# Designing a minibinder against a DUF7344 domain-containing protein

The target is a DUF7344 domain-containing protein from Halobacteriales.

Target sequence: MRTETTDPATSSIDTAELSPTAIFDLLADDRRRYALHYLSRKVGAVPLGELAEQIAVHEGDPTRDRYDRILTGLYHNHLPKLSDSGVVRYDPERETVALRDEDEQLAPYLKLSVADDLQ

Starting binder: SPLEEVIRHFAKFFKEAGREQAWKLMKIFFKNLSPEDLEYAEKELLKRAEPEDKEFIEEFFKSVR

Predicted complex (target, then binder):
Amino acid sequence: MRTETTDPATSSIDTAELSPTAIFDLLADDRRRYALHYLSRKVGAVPLGELAEQIAVHEGDPTRDRYDRILTGLYHNHLPKLSDSGVVRYDPERETVALRDEDEQLAPYLKLSVADDLQ
Amino acid sequence: SPLEEVIRHFAKFFKEAGREQAWKLMKIFFKNLSPEDLEYAEKELLKRAEPEDKEFIEEFFKSVR
Repeated sequence: MRTETTDPATSSIDTAELSPTAIFDLLADDRRRYALHYLSRKVGAVPLGELAEQIAVHEGDPTRDRYDRILTGLYHNHLPKLSDSGVVRYDPERETVALRDEDEQLAPYLKLSVADDLQ
Repeated sequence: SPLEEVIRHFAKFFKEAGREQAWKLMKIFFKNLSPEDLEYAEKELLKRAEPEDKEFIEEFFKSVR
């Protein structure tokens, strides 16, 4: 890490401060918010299928059709959005996702919403 | 403080959000606060609110108490 010239996009993704609008956009979707809460309680990476299953259970409809729709939405919509914002790491080879907790930028928001989303 | 930061950010977002989305987000972040923190959040949001939004904010905090 001795490359002193950091391109602005890399800096913005890894350590940059998210705008209030960006944070609320990430947290406005119920499934994205639930995934972030679930990941915040885990040590290490979580299989994407596990996230989809947990969301389906949380929604009260753990059917195969619901699971498949959630999984598809996570893979094609939510995960790219979360990854591009720098809040999760996705490993496509293992198909796992982990919360990026280095700067704890989302911690205040997750702490304030934990009881509502998980209980 | 985390609560102060969320309030400040939400006040800015509130100006751009529709009433239904603002209500949803306020529930997400404020409904489970302690009574002391609820009072603080309401006061700080009302200080930043435009006149037409004050009744909406008061109604929200009444609904979660």

Every structure and every effect on binding described here is a computer prediction, not a measurement.

## 1. I28N

What happens when I28, in the binder's second helix, becomes a polar asparagine? The design underperforms the start in silico and is dropped. I28 rests against target R33, whereas the variant cannot be placed reliably on the target. Arginine has a hydrocarbon stem beneath its charged tip, which may prefer a nonpolar neighbor.

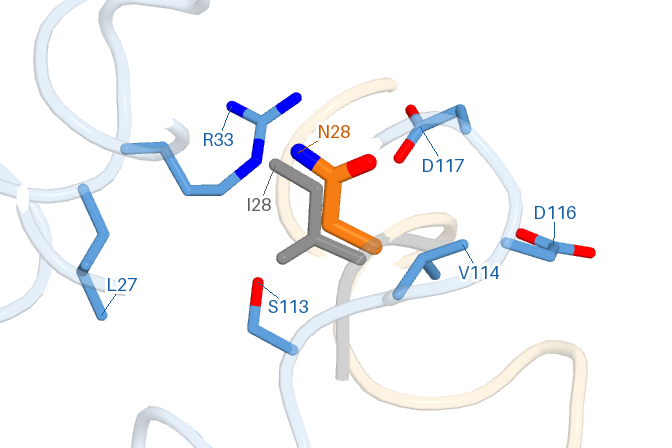
I28N near target L27, R33 and S113, with the old side chain gray, the new one orange and target residues blue. Each close-up shows one of several predicted models, with close polar atoms joined by dashes; the text goes by what most predictions agree on, which may be fewer bonds.

## 2. R8K/H9E/Q21A/I28P

How does the binder fare with R8K/H9E/Q21A/I28P, spread over its first two helices? These changes are predicted to impair binding, so the start stays. Binder H9 originally touches target P20 and hydrogen-bonds to Y109, while binder R8 and Q21 have no stable partners. The new binding mode is uncertain. Proline may distort helix 2 where it meets target R33, but its effect cannot be separated from the others.

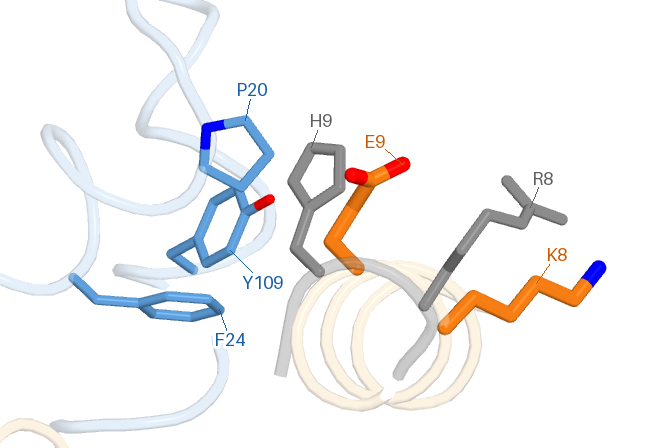
H9E and R8K, with target P20, F24 and Y109.

## 3. L3A/F10Q/K24R/F29Y

Does the more polar surface of L3A/F10Q/K24R/F29Y suit the target? It underperforms the start in silico by a wide margin, with no dependable placement. In the start, binder L3, F10 and F29 together cover target F24, L27, Y109 and L112, and binder K24 hydrogen-bonds to the backbone of target A28. Shortening one side chain and adding polar groups to two others probably spoils the match to this greasy patch.

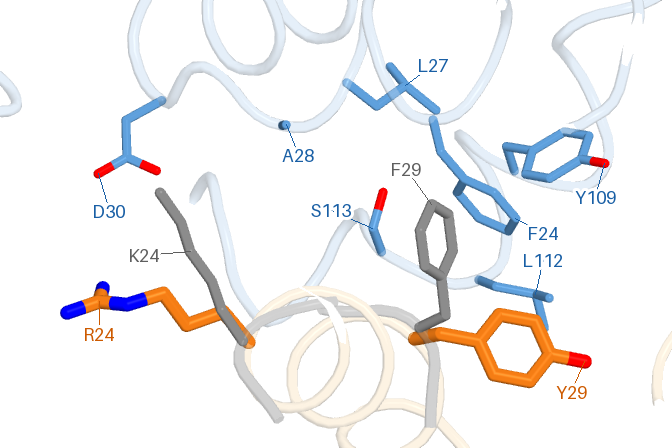
F29Y and K24R overlaid on the earlier pose, with target F24, A28, D30, Y109 and L112.

## 4. P2M/F10M/I28W/F29M

What about the hydrophobic replacements P2M/F10M/I28W/F29M? They are predicted to impair binding, and the start remains the best design so far. The original residues meet target P108, F24 and R33, with binder F29 also reaching target L27, Y109 and L112. Where their replacements sit is unresolved. Greasiness alone seems insufficient: flexible methionines may substitute poorly for flat rings, and tryptophan may be too bulky.

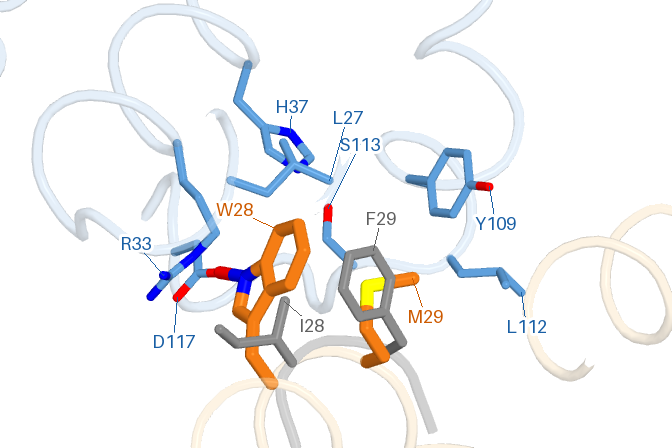
I28W and F29M, with target L27, R33, Y109 and L112.

## 5. F13Y

What does one added hydroxyl, F13Y in helix 1, do? It is predicted to improve binding and is carried forward. The contacts do not explain why. Binder F13 lies against target F24, but Y13 has no consistent partner here. Binder V6 also loses target P108, and binder H9 loses its hydrogen bond to target Y109.

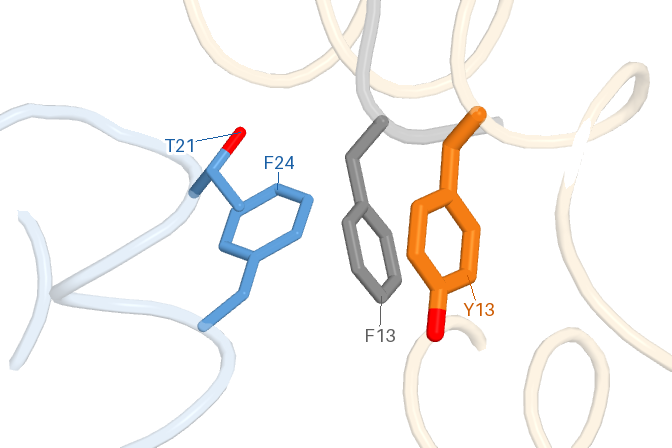
F13Y, with target T21 and F24.

## 6. E5I

How does trading a charge for a branched hydrocarbon, E5I in helix 1, turn out? This design greatly outperforms the best design so far in silico and replaces it. Binder E5 was hydrogen-bonded to target Y109, while I5 makes no lasting contact. The gains appear elsewhere: binder H9 recovers its bond to Y109, and binder Y13 now touches target T21 and hydrogen-bonds to D25. Removing the glutamate may let the whole helix settle more favorably.

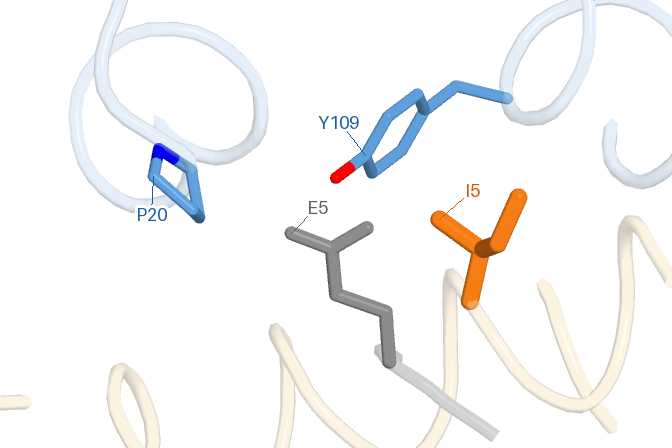
E5I, with target P20 and Y109.

## 7. L3I/V6L/F10M/F29V

What comes of reshaping the nonpolar side chains with L3I/V6L/F10M/F29V? The set is predicted to impair binding severely and is discarded. All four original residues meet the target patch around F24, Y109 and L112, and the variant finds no convincing position. Leucine might crowd binder position 6 while valine leaves a hollow at 29, though neither is tested alone.

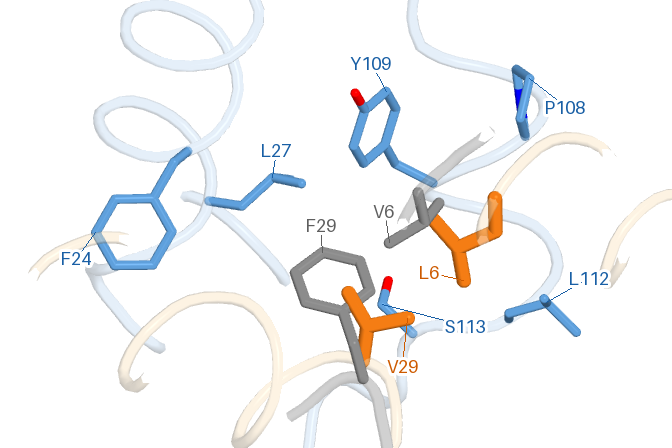
V6L and F29V, with target F24, Y109, L112 and S113.

## 8. V6F/E16Y/Q21Y/N32W

What is the effect of adding aromatic rings through V6F/E16Y/Q21Y/N32W? In silico, the result heavily underperforms design 6. Binder E16, Q21 and loop residue N32 only graze the target, but V6 nestles among target F24, Y109 and L112. A phenylalanine there may not fit, although without a trustworthy model of the complex this remains a guess.

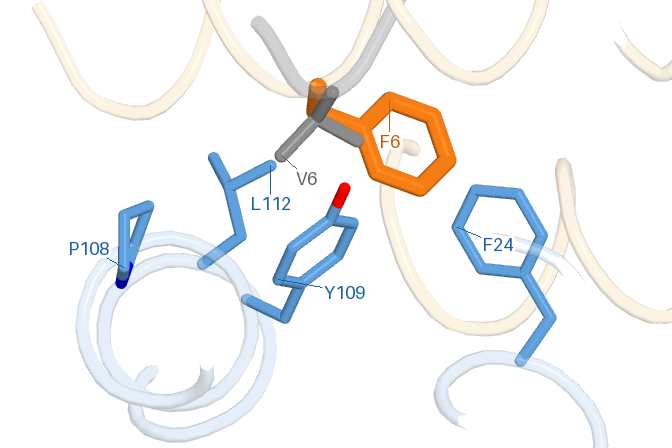
V6F, with target F24, P108, Y109 and L112.

## 9. V64I

Does one extra carbon, V64I in helix 4, matter? The change is predicted to impair binding and is not kept. Neither side chain holds a contact with the target, yet binder Y13 loses its hydrogen bond to target D25. Any effect is presumably indirect, perhaps through the packing of the binder's own helices.

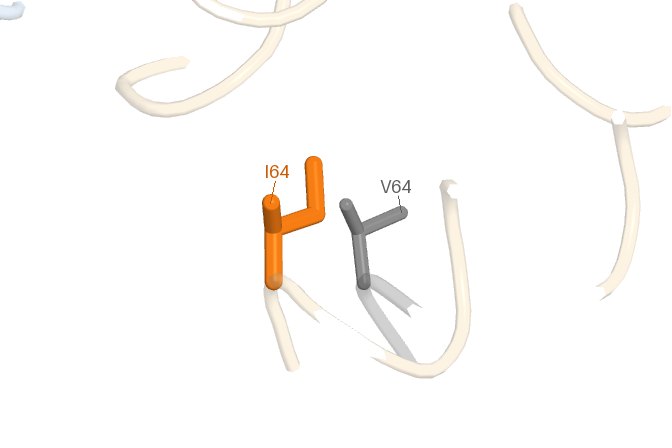
V64I, with no target residue near enough to draw.

## 10. V6N/Q21M/K27E/F29N

How does the target receive V6N/Q21M/K27E/F29N? The design drastically underperforms design 6 in silico, and its placement is unreliable. Binder V6 and F29 both press against target F24, Y109 and L112, where asparagines would probably be costly to bury. Binder Q21 and K27 are peripheral, though K27E also puts a negative charge at a position that skirts the acidic target D117.

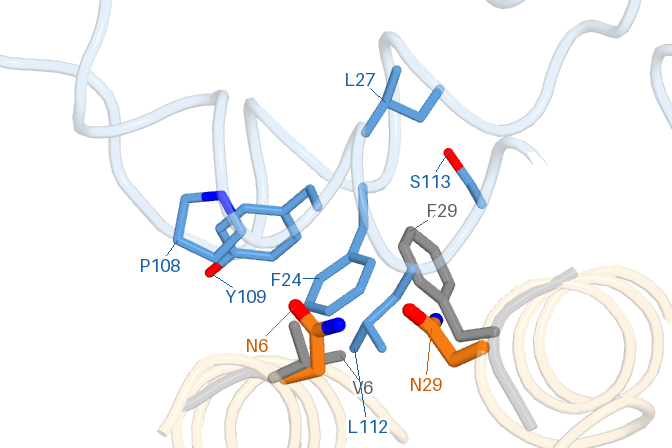
F29N and V6N overlaid on the earlier pose, with target F24, L27, Y109 and L112.

## 11. L3I/F10L/L25M/I28V

Where do the conservative changes L3I/F10L/L25M/I28V lead? They are predicted to impair binding, so design 6 stands. Binder L10 keeps target F24, M25 keeps target F24 and A28, and V28 keeps target R33 and S113. However, I3 only brushes target L112, binder H9 loses its bond to target Y109, and binder Y13 leaves target T21. Helix 1 may be seated less snugly.

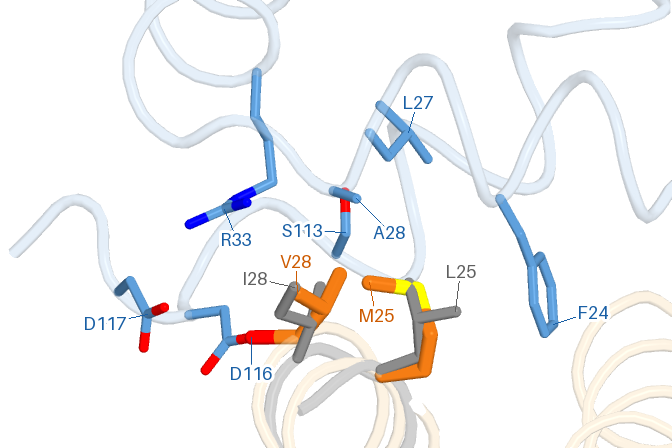
I28V and L25M, with target F24, A28, R33 and S113.

## 12. P2A/I7V/K27R/I28V

And what of P2A/I7V/K27R/I28V? This combination outperforms design 6 in silico, and all four changes are kept. Binder A2 still meets target P108, and V28 retains target R33 but not S113. Binder V7 and R27 have no regular partners, and the bond from binder Y13 to target D25 disappears. These contacts leave the gain unexplained. Since I28V also occurs in design 11, a group's result says little about any one member.

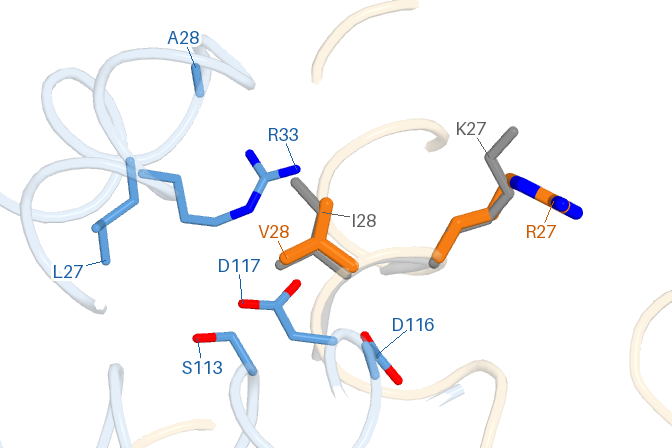
I28V and K27R, with target R33, S113 and D117.

## 13. K12Y/Y13F/R27K/V28P

What follows from K12Y/Y13F/R27K/V28P? A large impairment of binding is predicted, leaving design 12 in place. Binder Y12 gains target P20, F13 keeps target T21 and F24, and position 27 stays unengaged. P28, however, only skims target R33, and binder K24 loses both its hydrogen bond to target A28 and its salt bridge to target D30. Binder V6 also loses target F24. Proline lacks the backbone hydrogen that a helix uses, so it may unsettle the turn carrying K24.

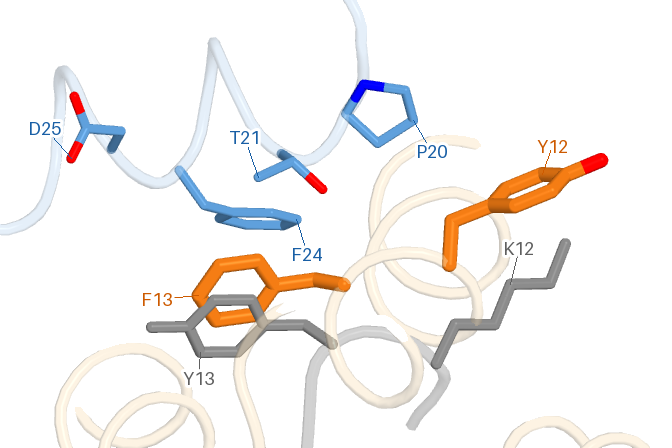
Y13F and K12Y, with target P20, T21, F24 and D25.

## 14. G18S/Q21T/K31M/E58K

What do G18S/Q21T/K31M/E58K, scattered over loops and helices 2 and 4, bring? Together they are predicted to improve binding, giving a new best design so far. Of these residues, only T21 even grazes the target, at A28. Elsewhere, binder I5 gains target Y109, and binder Y13 lies against target D25 and hydrogen-bonds to it again. Binder V6 releases target P108, while binder H9 and E16 lose hydrogen bonds to target Y109 and T21. The benefit may come from an indirect adjustment of helix 1.

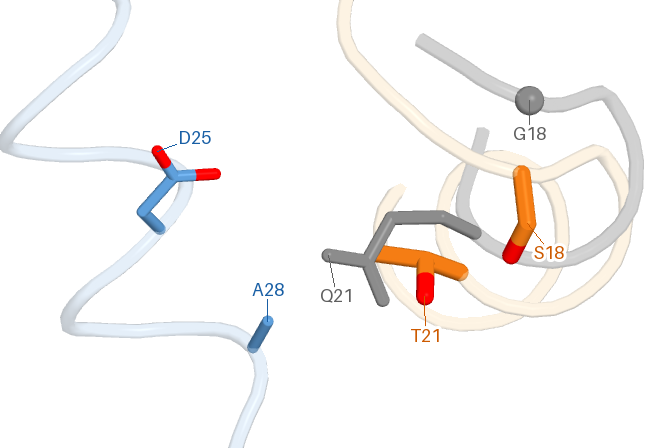
Q21T and G18S, with target D25 and A28.

## 15. K24W

How does a large ring compare with a lysine in helix 2, as in K24W? It underperforms design 14 in silico and is set aside. Binder W24 keeps the hydrogen bond to the backbone of target A28, but merely leans on target D30, where lysine formed a salt bridge. The lost charge pairing is a plausible cause, although helix 1 contacts also rearrange.

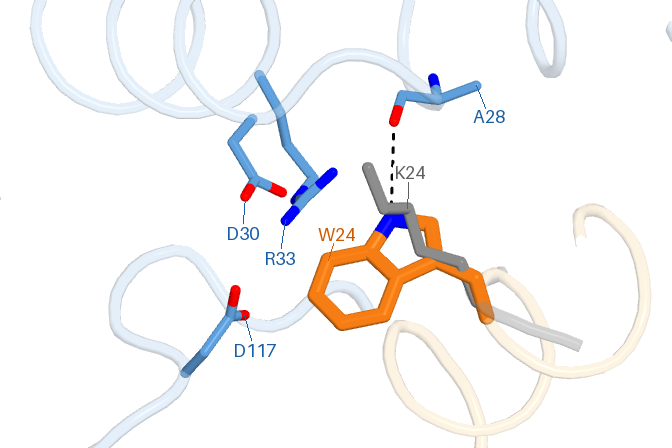
K24W, with target A28, D30, R33 and D117.

## 16. I5T/Y13M/F29K/L33Q

What happens with I5T/Y13M/F29K/L33Q? These changes are predicted to impair binding sharply and are rejected. The binder sits differently, and none of the four new residues holds onto the target. Previously, binder I5 met target P108 and Y109, Y13 bonded to target D25, F29 covered the hydrophobic patch, and L33 brushed target L112. Burying a lysine at 29 is a likely difficulty, though not an isolated one.

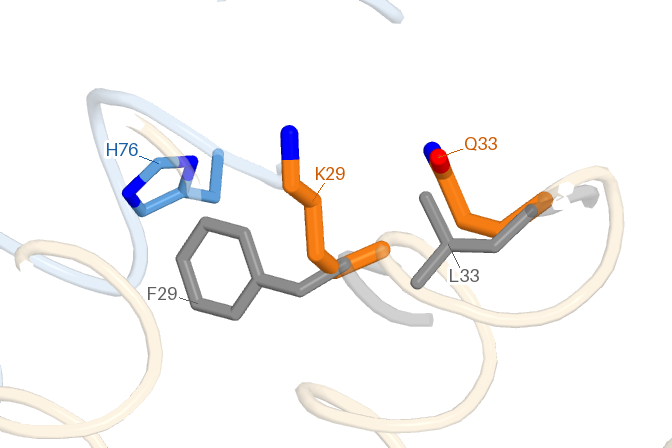
F29K and L33Q, with the old binder overlaid on the new pose and target H76 drawn.

## 17. F10Y

What does a hydroxyl do at binder position 10, through F10Y? The design underperforms the best design so far in silico, so phenylalanine stays. Either ring rests on target F24. Binder H9 regains its bond to target Y109, but binder I5, Y13 and E16 lose their packing against target Y109, D25 and T21, respectively. Accommodating the hydroxyl may nudge helix 1 out of place.

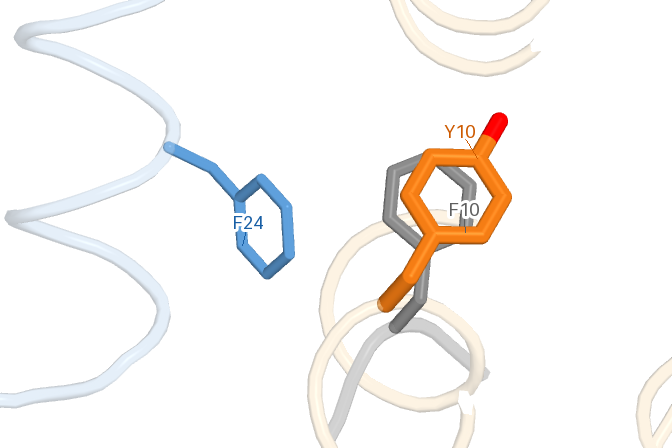
F10Y, with target F24.

## The resulting binder

Design 14 is the overall best and far outperforms the start in silico. It carries P2A/E5I/I7V/F13Y/G18S/Q21T/K27R/I28V/K31M/E58K.

Final binder: SALEIVVRHFAKYFKEASRETAWKLMRVFFMNLSPEDLEYAEKELLKRAEPEDKEFIKEFFKSVR

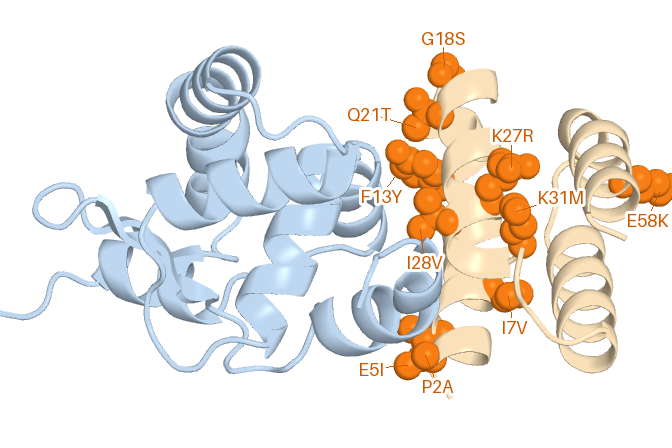
The whole final complex, with the target pale blue, the binder pale orange and side chains that differ from the start as orange spheres.

## What this target wants

The predictions favor two helices that lay a closely fitted nonpolar surface over target F24, L27, P108, Y109 and L112. On the binder, that means a compact valine at 6 and phenylalanines at 10 and 29, flanked by L3 and L25. Apart from F10, the evidence for these residues comes from grouped changes.

Around this center, single changes favor isoleucine over glutamate at binder position 5, tyrosine over phenylalanine at 13, within reach of target D25, and lysine over tryptophan at 24, opposite target D30. A branched nonpolar residue at 28 appears to suit target R33. The hydrogen bond from binder H9 to target Y109 seems dispensable.

The predictions disfavor designs with polar or charged residues at binder positions 6, 10 or 29, extra bulk at 6, loss of the rings at 10 and 29, or proline at 28. Even positions away from the target can shift predicted binding in either direction.